# A nanobody against a TetR family regulator

The starting design was a 118-residue nanobody set against a largely helical surface of a TetR family transcriptional regulator from Burkholderiaceae. All structures and outcomes described here were computed, and none was measured in an experiment.

Target sequence: MKTYNPESAPEPEAWLELDEQERIVLVEAWHRAAHIKLPNVTAHAAFHTIVENQIALNLEPVVRAMHRLTTAGLTRHDAIHAIASVVAEHVFDVLNTGKRDDTDASQARYLAAVERLTAATWRESGD

Starting nanobody sequence: EVQLQASGGGLVQPGGSLRLSCAASGITDDPIILSWYRQAPGKQREVVATIIYPDFTLYQDSVEGRFTISRDMAKNTVYLQMNSLKPEDTAVYFCNALKVRGGFEQYWGQGTQVTVSS

In silico complex, binder last:
């Protein structure tokens, strides 16, 4: 895989064959080439990549959220951003608890947050 | 299976420095977030520094400017350089990996004791 464009879903097997550093570099390169101003492009690229990984793994709540968001009028890239914001929030919650968490319960909280995400709530929070 | 081993603790005077190392094994895919935590006696374990792959770093306010988290990709090792150490930095330090592929799975290392005392 030579290039990445978030508006075109990558082939799942080809995407998952890359190591994570390669995926993040592809995502970061696209954001820089598109001249999108970001406070921290590397952190953004990392969370964006996590969402693409989950889509490629066919994680059903994420796939449903992508469909819901794009049907509501978001571009594929904006839908990924909306889910990435849920990923980031969940990661920081896990880090801040400071104790062994029940992995199944933590996963369930993340997936529930993804299921609650709508285009309306994201548009209201985004600007 | 991810396994983490922290080392490099010890006794140091206030103002001194230590470098902690956390060797990781069983990592076959690098979608992990690496953190250092500490736990002082009678207190809850707290996150001190986090590195989000490859180079985005976050620090607890009390250590920012004094501690630096870094990673050596070739050695699968994460480091915590601790400078200007204070008695309140005395704790057991733990490394943590958060694996985010397919789910959110935490892996903990055994701790290493850091004691800052005159």
């Amino acid at each position: 895989m030579k290039t990445y464009n978030p508006e075109s879903a990558p082939e799942p097997e080809a995407w998952l064959e890359l190591d994570e550093q390669e995926r993040i570099v592809l995502v970061e390169a696209w954001h820089r080439a598109a001249h999108i101003k970001l406070p921290n492009v590397t952190a953004h690229a990392a969370f964006h990549t996590i969402v693409e990984n989950q889509i490629a793994l066919n994680l059903e709540p994420v796939v449903r959220a992508m469909h819901r968001l794009t049907t509501a009028g978001l571009t594929r890239h904006d839908a990924i951003h909306a889910i990435a914001s849920v990923v980031a929030e969940h990661v920081f919650d896990v880090l801040n608890t400071g104790k062994r968490d029940d992995t199944d319960a933590s996963q369930a909280r993340y997936l529930a947050a993804v299921e609650r995400l709508t285009a309306a709530t994201w548009r209201e929070s985004g600007d | 299976e991810v396994q983490l081993q922290a080392s490099g603790g010890g006794l140091v005077q206030p103002g001194g420095s230590l470098r902690l190392s956390c060797a990781a094994s069983g990592i076959t895919d690098d979608p992990i977030i690496l953190s250092w935590y500490r736990q002082a006696p009678g207190k809850q374990r707290e996150v001190v520094a986090t590195i989000i792959y490859p180079d985005f770093t976050l620090y607890q306010d009390s250590v920012e400017g004094r501690f630096t988290i870094s990673r050596d990709m070739a050695k699968n090792t994460v480091y915590l350089q601790m400078n200007s150490l204070k008695p309140e930095d005395t704790a057991v330090y733990f490394c943590n990996a958060l694996k985010v592929r397919g789910g959110f799975e935490q892996y903990w290392g055994q701790g290493t004791q850091v004691t800052v005392s005159s």

Residues are numbered sequentially along each chain, not by an antibody numbering scheme. The binder's CDR3 loop rested on the target helix bearing Val87, His90, Val91 and Val94, and also reached target Ile50 and Gln107. CDR2 covered target residues including Asn40, Thr42, Ala43, Phe47 and Phe92, while CDR1 lay near target Glu20 and Val91. From the framework, binder Tyr37 made a hydrogen bond to the backbone of target Leu95.

Each candidate was made from the best design so far, called the template, and compared with it.

## CDR1 and CDR3

The first candidate had serine in place of Asp29, proline in place of Ile33, phenylalanine in place of Leu98 and leucine in place of Phe104. Given these replacements, the model expected diminished binding, and the template stayed as it was.

Ser29 removed a negative charge from beside target Glu20, and Pro33 still touched target Val91. In CDR3, however, both Phe98 and Leu104 lost contact with that valine, and binder Tyr37 lost its hydrogen bond. Looser packing may have outweighed any relief of repulsion, though no single replacement could be blamed.

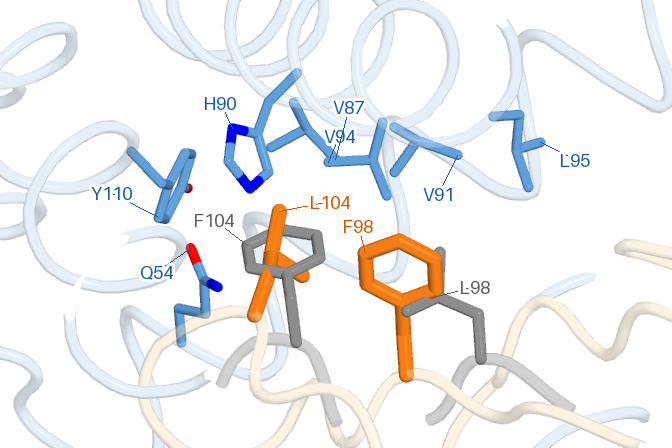
Leucine in place of Phe104 and phenylalanine in place of Leu98 near target Val87, His90, Val91, Val94 and Tyr110, with old side chains gray, new ones orange and target residues blue. Here and below, any dashes link polar atoms that lie close in one sampled model; some don't hold up in repeat predictions, and the text doesn't count them.

For binding to the target, glycine in place of Arg101 in CDR3 was predicted to be about neutral. The arginine had sat near the like charge of target Arg23, whereas glycine only grazed target Gln54 and Leu57. Removing that apparent repulsion brought no clear benefit, so the arginine was kept.

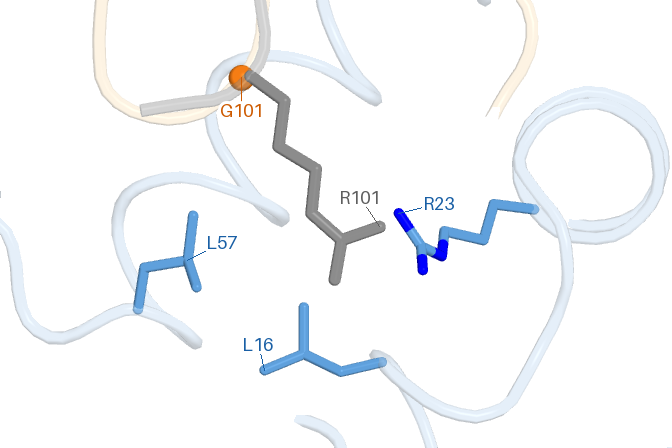
Glycine in place of Arg101, with target Leu16, Arg23 and Leu57.

With isoleucine in place of the neighboring Gly102, the binder was predicted to hold the target more strongly. Glycine had offered only a backbone hydrogen bond to target Gln107. Isoleucine kept that bond and packed against target Leu57 and Leu59, while the backbone of binder Arg101 gained a hydrogen bond to target Gln54. The branched side chain probably covered hydrophobic surface that glycine had left open, and may also have steadied the loop. This candidate became the template.

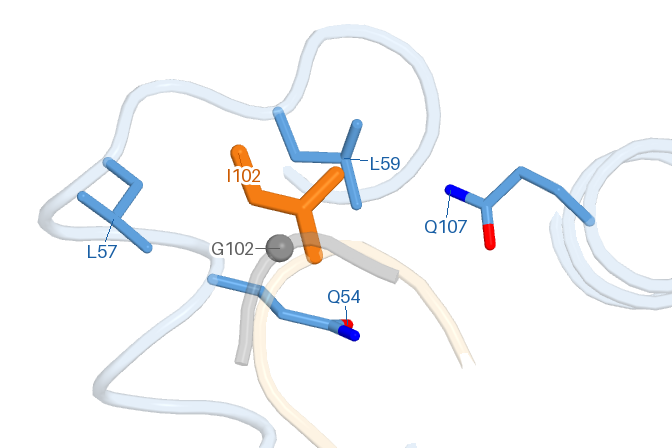
Isoleucine in place of Gly102, with target Gln54, Leu57, Leu59 and Gln107.

Isoleucine in place of Asp30, in CDR1, pushed predicted binding upward. The aspartate had no stable contact, and the isoleucine only brushed target Gln21, but binder Ile32 now packed against target Ile24. The benefit may have been indirect, through a better-seated loop or less negative charge near target Glu20. Ile30 was carried forward.

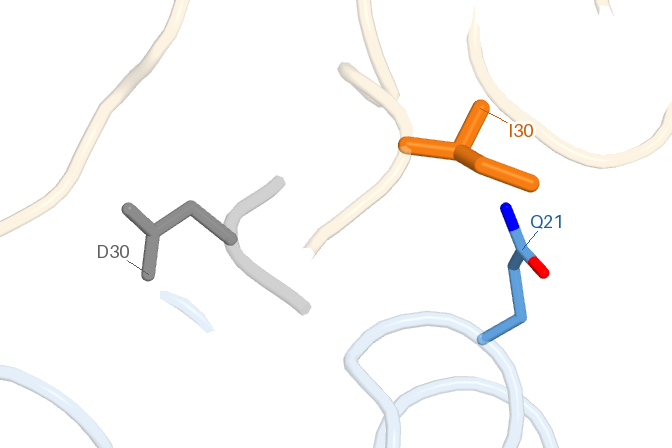
Isoleucine in place of Asp30 near target Gln21, with the old binder laid onto the new pose.

Given leucine in place of Phe104, this time alone, the model expected greatly diminished binding. The CDR3 phenylalanine had lain among target Val87, His90, Val91 and Tyr110. Leucine touched target His90, Val91 and Val94 but no longer reached Val87 or Tyr110, and binder Leu98 lost its hold on target Val91 and Val94. Hydrophobicity alone was apparently insufficient: the broad, flat ring seemed to fill this site and support the packing around it. Phe104 stayed.

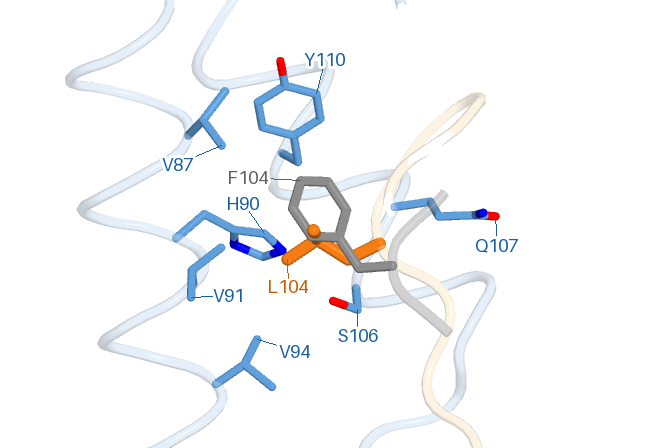
Leucine in place of Phe104, with target Val87, His90, Val91, Val94 and Tyr110.

The next candidate combined aspartate in place of Ile33, leucine in place of Pro54, isoleucine in place of Leu98 and serine in place of Arg101. For binding to the target, the set was predicted to be severely detrimental, and it was dropped.

Ile33 had packed against target Val91 and Leu95, whereas Asp33 touched only the valine and put a charge against a nonpolar surface, which is usually costly. Ile98 scarcely reached target Val94, Leu54 lost the proline's contact with target Thr42, and the backbone hydrogen bond from position 101 to target Gln54 disappeared. Any of these could have contributed.

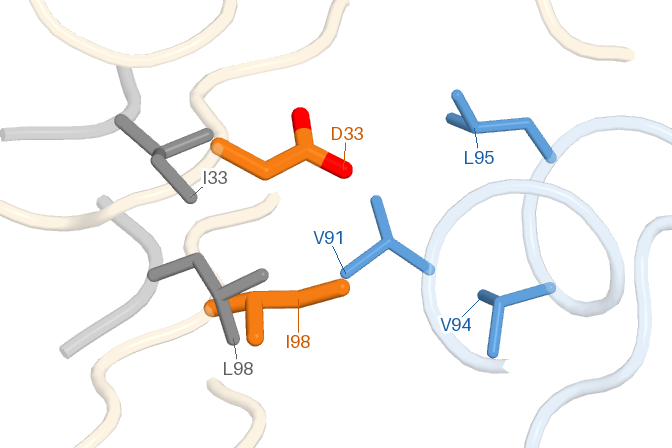
Aspartate in place of Ile33 and isoleucine in place of Leu98, with target Val91, Val94 and Leu95.

## CDR2 and the neighboring loops

With lysine in place of Pro54, in CDR2, the binder was expected to bind more strongly. Proline had packed against target Thr42, and lysine made no steady contact, so its own interactions did not explain the gain. Elsewhere, binder Tyr53 took up the contact with Thr42, and binder Asp29 packed against target Glu20 and formed a hydrogen bond to its backbone. Releasing the proline's backbone constraint may have let the loops settle differently. Lys54 entered the template.

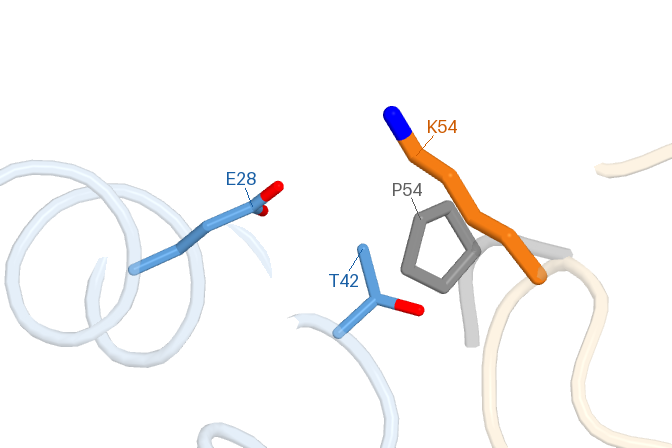
Lysine in place of Pro54, with target Glu28 and Thr42.

Isoleucine in place of Leu58, also in CDR2, left predicted binding essentially where it was. Both side chains packed against target Phe92, suggesting that this contact was insensitive to where the side chain branched. The template was unchanged.

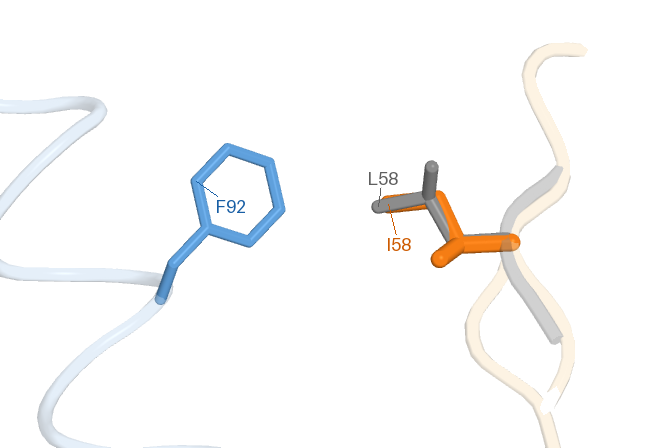
Isoleucine in place of Leu58, beside target Phe92.

Another candidate reworked CDR3 with valine in place of Leu98, phenylalanine in place of Val100, glutamine in place of Ile102 and tyrosine in place of Phe104. Given these, the model expected sharply diminished binding, and none was retained.

The binder shifted on the target. Phe100 extended beyond the valine's contact with target Ile50 to reach Val87, Val91 and Tyr110, all of which had bordered Phe104 in earlier designs. Tyr104 kept target His90 but lost Val91, Val94 and Tyr110. Val98 made no steady contact, and Gln102 gave up the packing against target Leu59. The new ring at position 100 may have competed with the ring at 104, so that a gain at one residue came with losses around it.

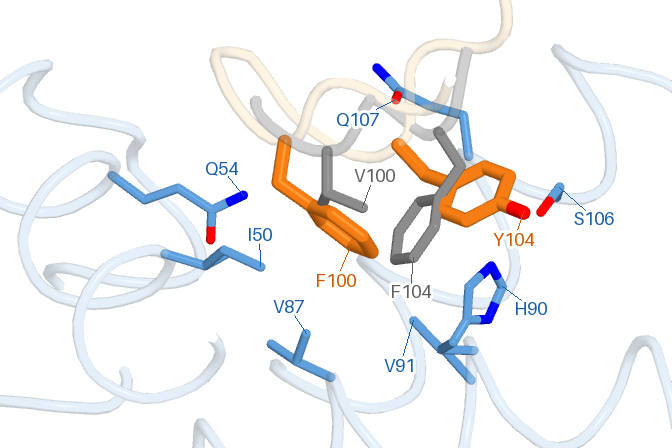
Tyrosine in place of Phe104 and phenylalanine in place of Val100, with target Ile50, Val87, His90, Val91 and Gln107.

For binding to the target, leucine in place of Ser35, in CDR1, was predicted to be strongly detrimental. Serine had only just reached target Leu95, and leucine packed against it. Yet binder Ile33 and Thr50 both lost their contacts with that same residue, and binder Asp29 lost its hydrogen bond to target Glu20. The larger side chain probably crowded a space that its neighbors already served. Ser35 was kept.

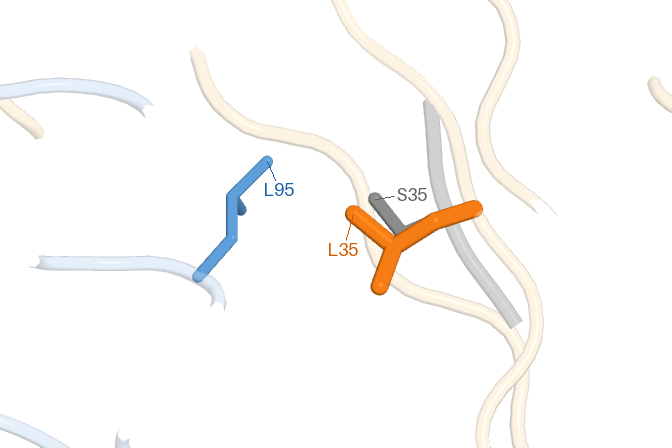
Leucine in place of Ser35, beside target Leu95.

With aspartate in place of Phe56, in CDR2, the binder was predicted to bind about as strongly as before. Both residues lay against target Asn40 and Ala43. Tolerance of so large a chemical change suggested a partly exposed site where the ring added little. The template kept its phenylalanine.

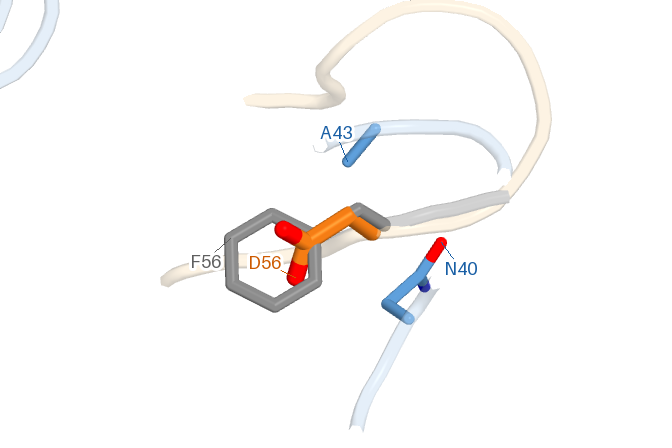
Aspartate in place of Phe56, with target Asn40 and Ala43.

Phenylalanine in place of Leu58 moved predicted binding in neither direction to any real extent. The ring kept the leucine's contact with target Phe92 and added one with target Leu95. All the hydrophobic residues tried here thus seemed to serve about equally, and Leu58 remained.

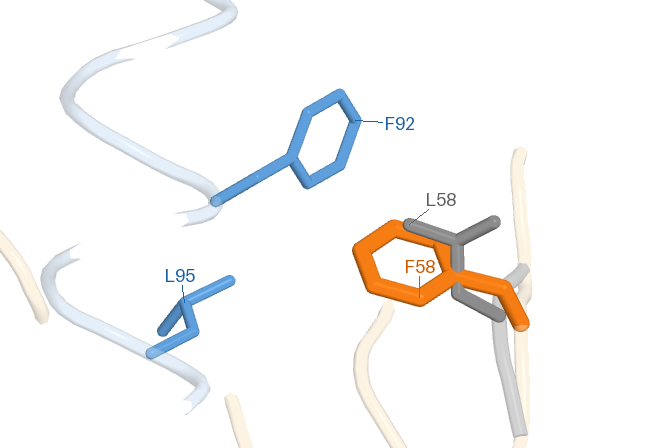
Phenylalanine in place of Leu58, with target Phe92 and Leu95.

## CDR3 and its polar border

The following candidate had serine in place of Asp29, alanine in place of Ile33, arginine in place of Gly103 and threonine in place of Glu105. Given this combination, the model expected improved binding, and it became the template.

Gly103 had merely skimmed target Gln107. Arginine packed against that residue, formed a salt bridge with target Asp104 and made a hydrogen bond to the backbone of target Thr103. Thr105 had no steady contact, but it removed a negative charge from the same neighborhood. In CDR1, Ser29 gave up the hydrogen bond to target Glu20, and Ala33 kept target Leu95 while losing Val91. Binder Ile32 moved from target Glu20 and Ile24 onto Ala46, Phe47 and Ile50. The arginine offered an attractive explanation, but its contribution was never isolated.

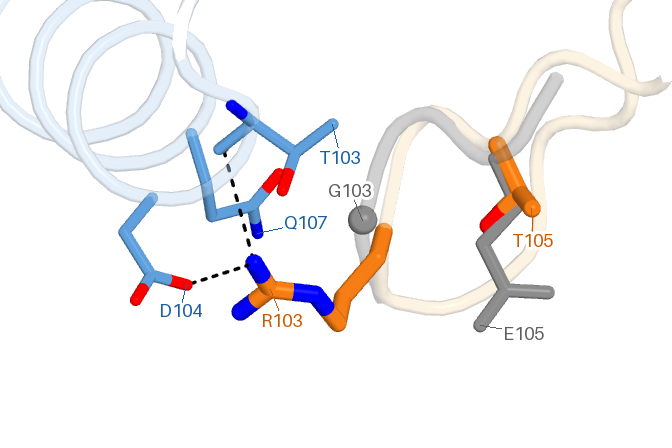
Arginine in place of Gly103 and threonine in place of Glu105, with target Thr103, Asp104 and Gln107.

Leucine in place of Phe56, methionine in place of Leu98, glycine in place of Val100 and lysine in place of Arg103 were tried together. For binding to the target, they were predicted to be detrimental, and the template stood.

Met98 preserved the leucine's contacts, while Leu56 kept target Ala43 but lost Asn40. Lys103 retained the salt bridge with target Asp104 without the hydrogen bond to target Thr103, and Gly100 largely vacated the valine's place against target Ile50. Since position 56 had tolerated aspartate, the CDR3 changes were the likelier causes, though they could not be separated.

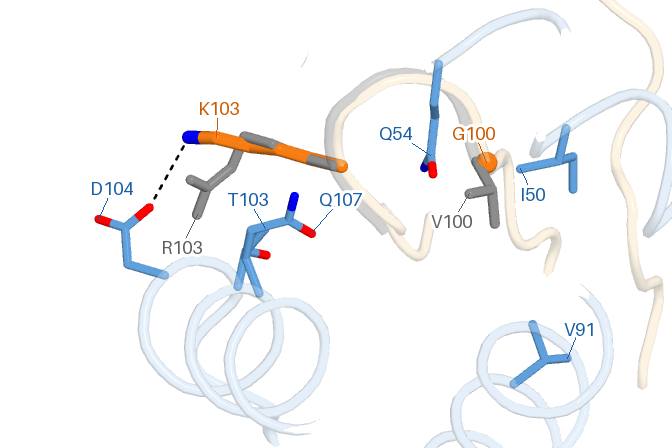
Lysine in place of Arg103 and glycine in place of Val100, with target Ile50, Thr103, Asp104 and Gln107.

With serine in place of Leu98 alone, the binder was predicted to bind less strongly. The CDR3 leucine had spanned target Val91, Val94 and Leu95, whereas serine made only a glancing contact with Leu95. A short polar side chain presumably left this hydrophobic patch poorly covered, and Leu98 was retained.

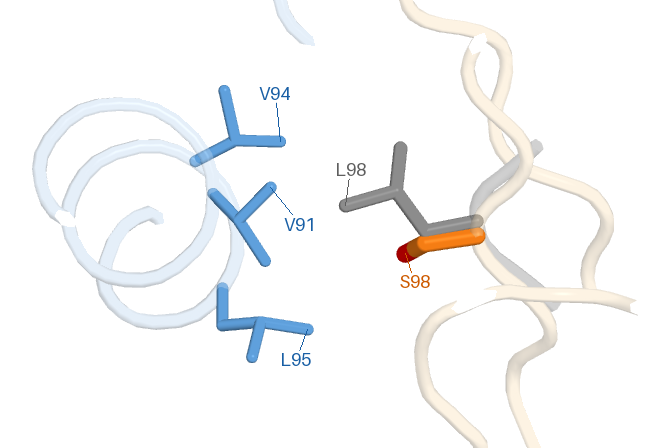
Serine in place of Leu98, with target Val91, Val94 and Leu95.

## The interface as a whole

The best design was the template that arose when Ser29, Ala33, Arg103 and Thr105 joined the earlier Ile102, Ile30 and Lys54. It was predicted to bind far better than the starting design, and its interface was modelled with confidence.

Final nanobody sequence: EVQLQASGGGLVQPGGSLRLSCAASGITSIPIALSWYRQAPGKQREVVATIIYKDFTLYQDSVEGRFTISRDMAKNTVYLQMNSLKPEDTAVYFCNALKVRIRFTQYWGQGTQVTVSS

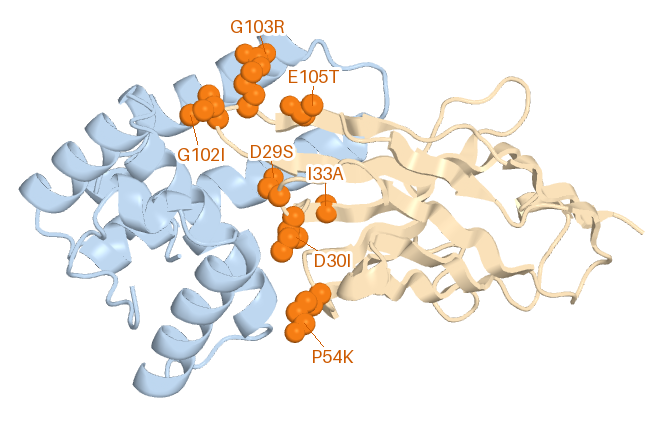
The whole final complex, with the target pale blue, the binder pale orange and side chains that differ from the start shown as orange spheres.

The predictions favored a closely fitted hydrophobic core built on CDR3. Binder position 104 did best with phenylalanine among target Val87, His90, Val91 and Tyr110. Position 98 called for a nonpolar side chain long enough to span target Val91, Val94 and Leu95, and position 102 benefited from isoleucine against target Leu57 and Leu59. The best design also kept Val100 against target Ile50 and the hydrogen bond from Tyr37 to target Leu95.

Around that core, the predictions favored isoleucine over aspartate at binder position 30 and lysine over proline at 54, probably for indirect reasons. Arginine at 103 complemented target Asp104, although it was supported only as part of a group. Binder positions 56, 58 and 101 tolerated the single replacements tried there.

The clearest things to avoid, by these predictions, were trading the ring at 104 for leucine, shrinking 98 to serine and crowding target Leu95 with a bulky residue at 35. A charge at 33 and a large ring at 100 were also suspect, though each appeared only among other replacements.